# Substitutions in a nanobody against a DUF2200 family protein

The target was a bacterial DUF2200 family protein: MAGHRIFGTPFASIYPHYVAKAERKGQRREDVDLVVCWLTGYDAAGLERALTTEVDLETFFAEAPAVTPYATQITGLICGVRVEEVEDPLMQQIRWMDKLVDEVARGKKLGSVLRGDDVDAARVRAGLPAGTPSVGSRA

The starting nanobody, numbered sequentially along its chain, was: QWQLVESGGGLVQAGGSLRLSCTASGFTFSNFDMGWYRQTAGNEREWVAFILYNGFTAYADSVKGRFTISRDNAKNTVYLQMNSLKPEDTAVYYCAAWDMYGTRDSWGQGTPVTVSS

Modelled complex:
Amino acid sequence: MAGHRIFGTPFASIYPHYVAKAERKGQRREDVDLVVCWLTGYDAAGLERALTTEVDLETFFAEAPAVTPYATQITGLICGVRVEEVEDPLMQQIRWMDKLVDEVARGKKLGSVLRGDDVDAARVRAGLPAGTPSVGSRA
Amino acid sequence: QWQLVESGGGLVQAGGSLRLSCTASGFTFSNFDMGWYRQTAGNEREWVAFILYNGFTAYADSVKGRFTISRDNAKNTVYLQMNSLKPEDTAVYYCAAWDMYGTRDSWGQGTPVTVSS
Repeated sequence: MAGHRIFGTPFASIYPHYVAKAERKGQRREDVDLVVCWLTGYDAAGLERALTTEVDLETFFAEAPAVTPYATQITGLICGVRVEEVEDPLMQQIRWMDKLVDEVARGKKLGSVLRGDDVDAARVRAGLPAGTPSVGSRA
Repeated sequence: QWQLVESGGGLVQAGGSLRLSCTASGFTFSNFDMGWYRQTAGNEREWVAFILYNGFTAYADSVKGRFTISRDNAKNTVYLQMNSLKPEDTAVYYCAAWDMYGTRDSWGQGTPVTVSS
């Protein structure tokens, strides 16, 4: 049988669920955008194009400009499964995205979510609006 | 070993409703992605709907607005509520599960649904 249907599902079908999850917990959509852009190398315009063209998740990740060099540090549990143990590369990228959005929703400090990368620099690279004045974060 | 058992299929008139159930055993249901597929004779299985471990859903265009997938993790069960049924919905309906690793799947035996004019 063919692989998991999610690979052929538009990113635009999943993204509203991510935003809703974060906003129900009092977090900002812009921080969801930040972690997705940080993971994939898309900037805000690239993210908007993915949403409006309804590219599927397989294409979304295949065309990602630059998977973060911090990707191997995205470890730990999502729903009882360690993301670092996911063998299929596409499924792992999806679970990385799930993990990062879950951490945003839970209110984890953005510096920690970005595995010690510079949050302000990440916003600039993505072309995202400046957030509240940031305080340097330790990893 | 993973097992999926579908139930709730049968004969129904066009415009009617059915609710399919799929009960899982042998795995931790709450962390699996679940889906429904259907198949007519001589054709490949067609995706109908999924519900992810975290509750996110998606539907094939042909069933949007008529079918609803849901899950009850306490009962290890996924449901497909099928409303406004059409003869074109006639098929054997299969429940499927995928692990979070994306490398292993399991399928039920199928439950036949016939929608008469």

Every structure and change in binding described here was computed, not measured.

## Y53F

We begin in CDR2, where Tyr53 lay against the target's Ile78, Cys79 and Arg95 and hydrogen-bonded to its Asp98. Y53F left the nanobody a weaker predicted binder, so the starting design remained the template, our best design so far. The variant had no reliable placement, but phenylalanine lacks the hydroxyl, which suggests that the bond to Asp98 mattered.

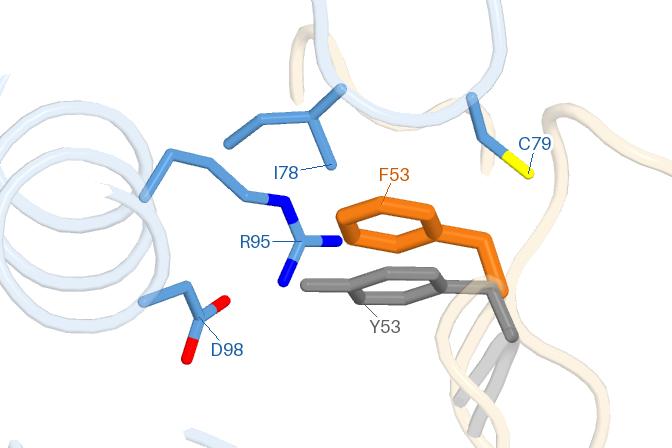
Y53F, with the old side chain gray, the new one orange, and target residues Ile78, Cys79, Arg95 and Asp98 blue. Throughout, dashed lines are the polar contacts of just the one model drawn; the text follows the consensus of the predictions, so the two can differ.

## F56T

In the same loop, Phe56 rested on the target's helical residues Ile14, His17 and Tyr18. What F56T did to predicted binding was reduce it. The new contacts were uncertain, though a small, polar threonine probably could not cover that surface as the ring had.

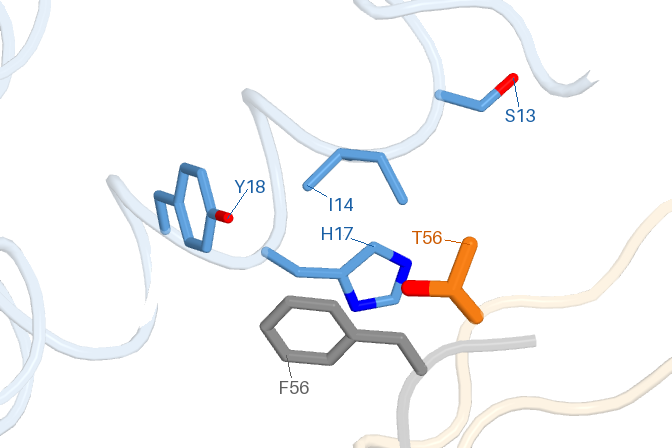
F56T beside target residues Ser13, Ile14, His17 and Tyr18.

## D33L and W98H

This step paired D33L in CDR1 with W98H in CDR3. Both original residues touched the target's His4, and Asp33 also hydrogen-bonded to it and formed a salt bridge with target Arg95. For binding, the pair was predicted to be strongly unfavorable. No dependable structure emerged. Leucine can make neither polar interaction, a plausible cost, but we cannot divide the blame between the substitutions.

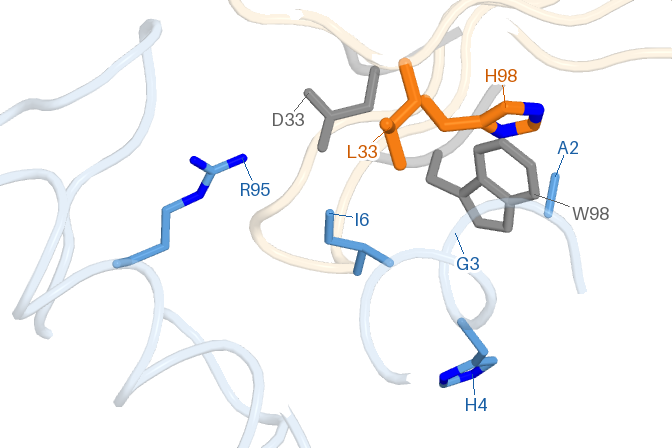
D33L and W98H near target residues His4, Ile6 and Arg95.

## T57V

Back in CDR2, Thr57 only grazed the target's His17. In the T57V variant, predicted recognition of the target was poorer than in the template. The model could not place this variant with confidence, and so slight a contact does not explain why trading a hydroxyl for a methyl hurt.

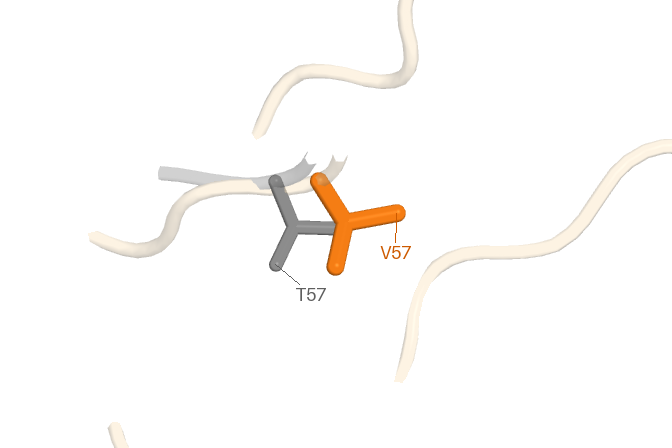
T57V, with no target residue near enough to be drawn.

## F50L

Phe50, also in CDR2, sat against the target's Arg5, Ile6 and Thr9. With F50L, the nanobody ranked far above the template as a predicted binder, and became the new template. Leu50 kept Arg5 and Ile6 but let go of Thr9, while the binder's Trp98 gained contact with Arg5. Perhaps the smaller side chain gave that arginine room to settle against the tryptophan.

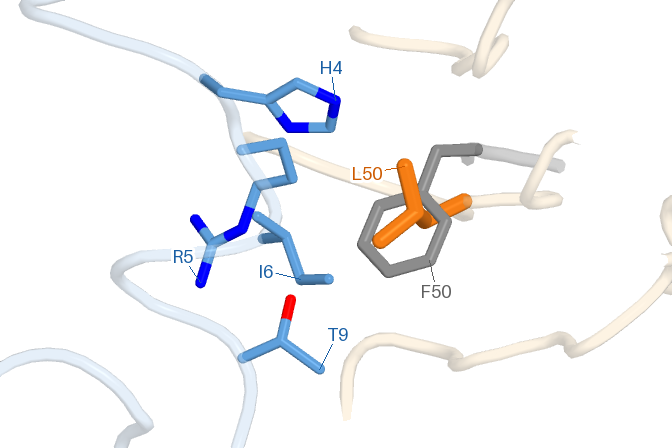
F50L among target residues His4, Arg5, Ile6 and Thr9.

## M100F

Over in CDR3, Met100 touched the target's Ile78, Val81 and Arg95, with a backbone hydrogen bond to that arginine. M100F left the nanobody a stronger predicted binder, and joined F50L in the template. Phe100 preserved those interactions and reached target Val86, while the binder's Asn31 picked up Val81. The ring probably filled this largely hydrophobic patch more completely.

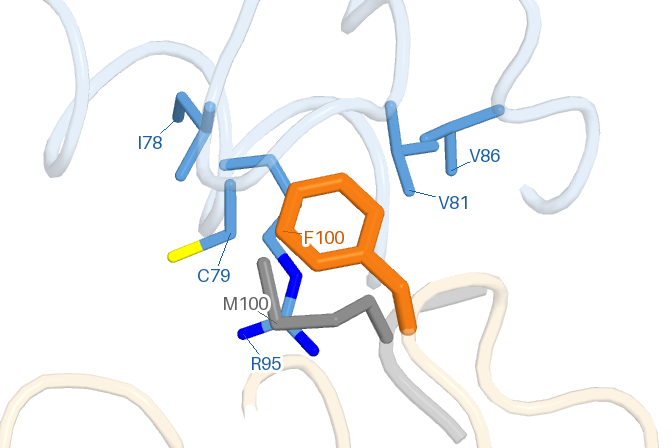
M100F with target residues Ile78, Val81, Val86 and Arg95.

## Y53V

In this template, Tyr53 leaned on the target's Ile78, Cys79, Arg95 and Asp98, still hydrogen-bonding to the aspartate. What Y53V did to modelled binding was reduce it sharply. Val53 retained only Cys79, and the nanobody shifted on the target. Valine was presumably too short to span the site, and it offered no hydroxyl.

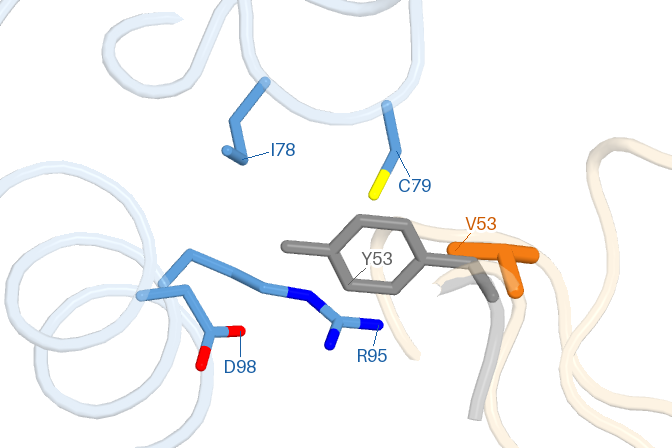
Y53V beside target residues Ile78, Cys79, Arg95 and Asp98.

## Y101F

Tyr101 in CDR3 lay along the target's Val81, Glu85 and Val86. The prediction for Y101F was strongly unfavorable. No trustworthy arrangement of the complex was found. Only a hydroxyl had gone, and it had shown no hydrogen bond to the target, so the contacts leave this result unexplained.

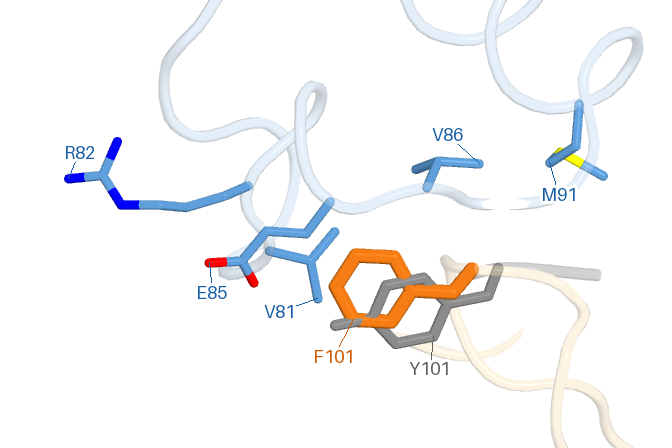
Y101F near target residues Val81, Glu85 and Val86.

## Y53D

The next step put aspartate in place of Tyr53, the hydrogen-bond partner of target Asp98. In the Y53D variant, computed recognition was far poorer than in the template. Its position on the target was uncertain. A short acid would probably lose the ring's packing and might also repel Asp98.

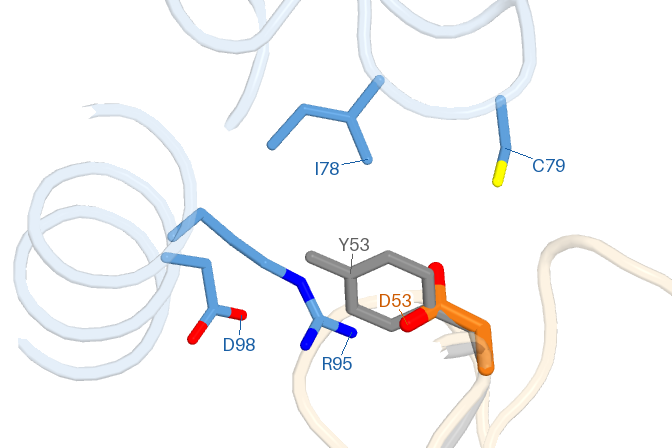
Y53D laid onto the template's pose, with target residues Ile78, Cys79, Arg95 and Asp98.

## F56Q

By now the binder's Phe56 touched target Lys21 as well as Ile14, His17 and Tyr18. With F56Q, the nanobody ranked far below the template in predicted binding. There were no reliable new contacts to inspect. Glutamine is longer than threonine, yet both lost ground, suggesting that this surface prefers a broad nonpolar partner.

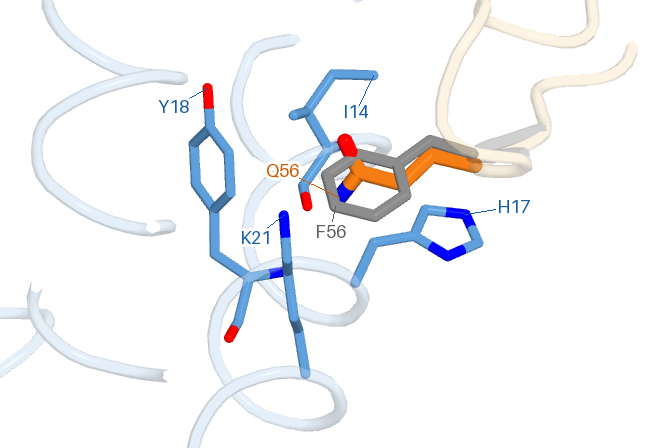
F56Q laid onto the template's pose, with target residues Ile14, His17, Tyr18 and Lys21.

## W98Y

Consider the binder's Trp98, which rested against the target's His4 and Arg5. W98Y left the nanobody a much weaker predicted binder. Tyr98 still touched both residues, so no lost partner accounts for the drop. The larger indole may simply have covered them better.

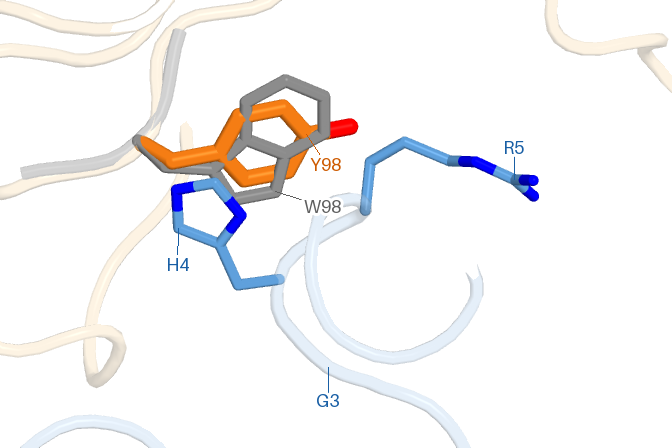
W98Y beside target residues Gly3, His4 and Arg5.

## Y101R

Here arginine replaced Tyr101, whose target neighbors were Val81, Glu85 and Val86. What Y101R did to expected binding was cut it severely. Arg101 kept Val81 and formed a salt bridge with Glu85, but lost Val86, and the binder's Asn31 parted from Val81. The new charge pair apparently did not repay the cost of accommodating arginine.

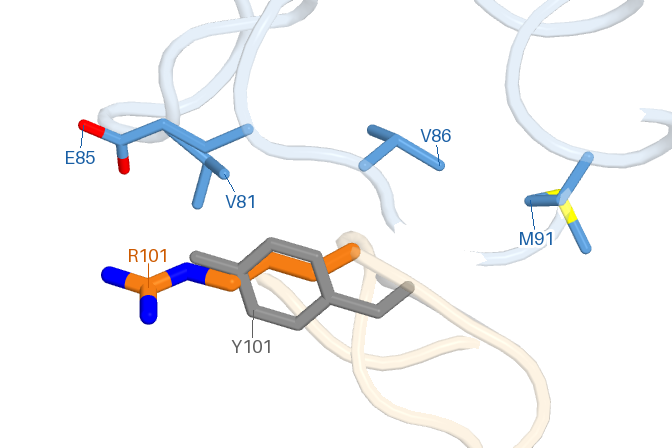
Y101R with target residues Val81, Glu85, Val86 and Met91.

## Y53K

This substitution brought a positive charge to binder position 53, where tyrosine contacted the target's Ile78, Cys79, Arg95 and Asp98. Y53K was computed to be highly unfavorable. The model settled on no convincing complex. Lysine might in principle pair with Asp98, but it would also sit near Arg95, and it probably could not replace a ring and hydroxyl together.

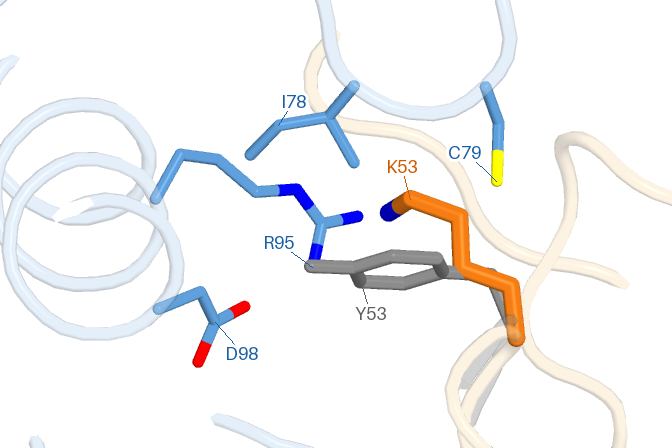
Y53K laid onto the template's pose, with target residues Ile78, Cys79, Arg95 and Asp98.

## F100W

The binder's Phe100 covered the target's Ile78, Val81, Val86 and Arg95. In the F100W variant, predicted recognition was far poorer than in the template. Trp100 kept the same partners and the backbone hydrogen bond, although the binder's Asn31 lost touch with Val81. Tryptophan may have been too bulky for a space that suited phenylalanine.

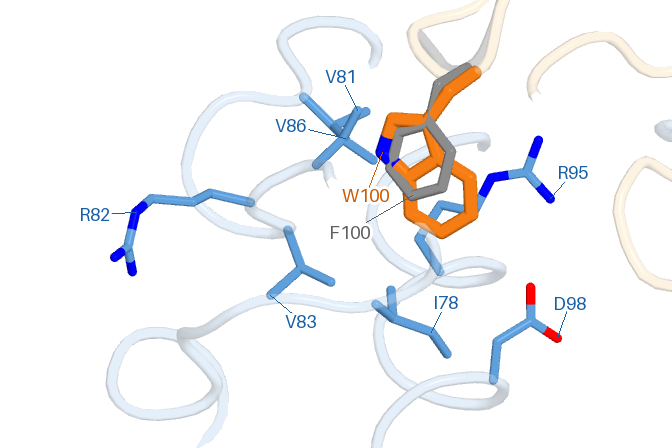
F100W among target residues Ile78, Val81, Val86 and Arg95.

## Y101N and D105E

This step combined two CDR3 substitutions. Tyr101 lay on the target's Val81, Glu85 and Val86, whereas Asp105 had no lasting target contact. With Y101N and D105E, the nanobody ranked above the template as a predicted binder, and both were kept.

Asn101 merely brushed the target's Glu85 through Asp88 and Met91, and the binder's Asn31 lost Val81. Glu105, however, reached target Met1. That added reach may have helped, as may a smaller residue at position 101, but neither substitution was tried alone.

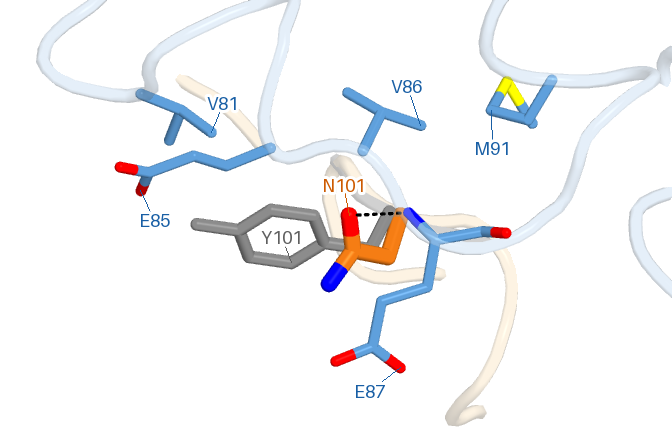
Y101N near target residues Val81, Glu85, Val86, Glu87 and Met91.

## F50L, M100F, Y101N and D105E together

The best design overall carried these four substitutions and ranked far above the start in predicted binding, with a confidently modelled interface. Its sequence was: QWQLVESGGGLVQAGGSLRLSCTASGFTFSNFDMGWYRQTAGNEREWVALILYNGFTAYADSVKGRFTISRDNAKNTVYLQMNSLKPEDTAVYYCAAWDFNGTRESWGQGTPVTVSS

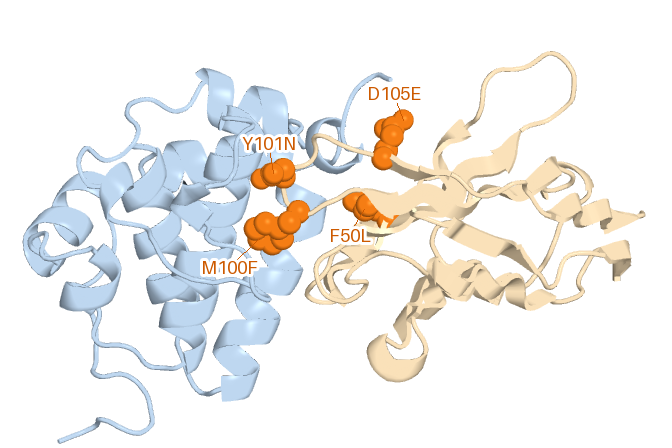
The whole final complex, with the target pale blue, the binder pale orange and the side chains that differ from the start as orange spheres.

So what did this target want from a binder? The predictions favored aromatic residues matched to their sites: Tyr53 to pack and hydrogen-bond at target Asp98, Phe56 on the target's helical surface around His17, Trp98 against target His4 and Arg5, and Phe100 on the patch around target Val81. They preferred leucine to phenylalanine at binder position 50, and favored Asn101 with Glu105 as a pair. They also supported keeping Thr57, which ended with a backbone hydrogen bond to target His17, and probably Asp33, with its salt bridge to target Arg95.

They argued against removing the hydroxyl or ring at binder position 53, and against polar replacements at 56, valine at 57, a smaller ring at 98, tryptophan at 100, and phenylalanine or arginine at 101.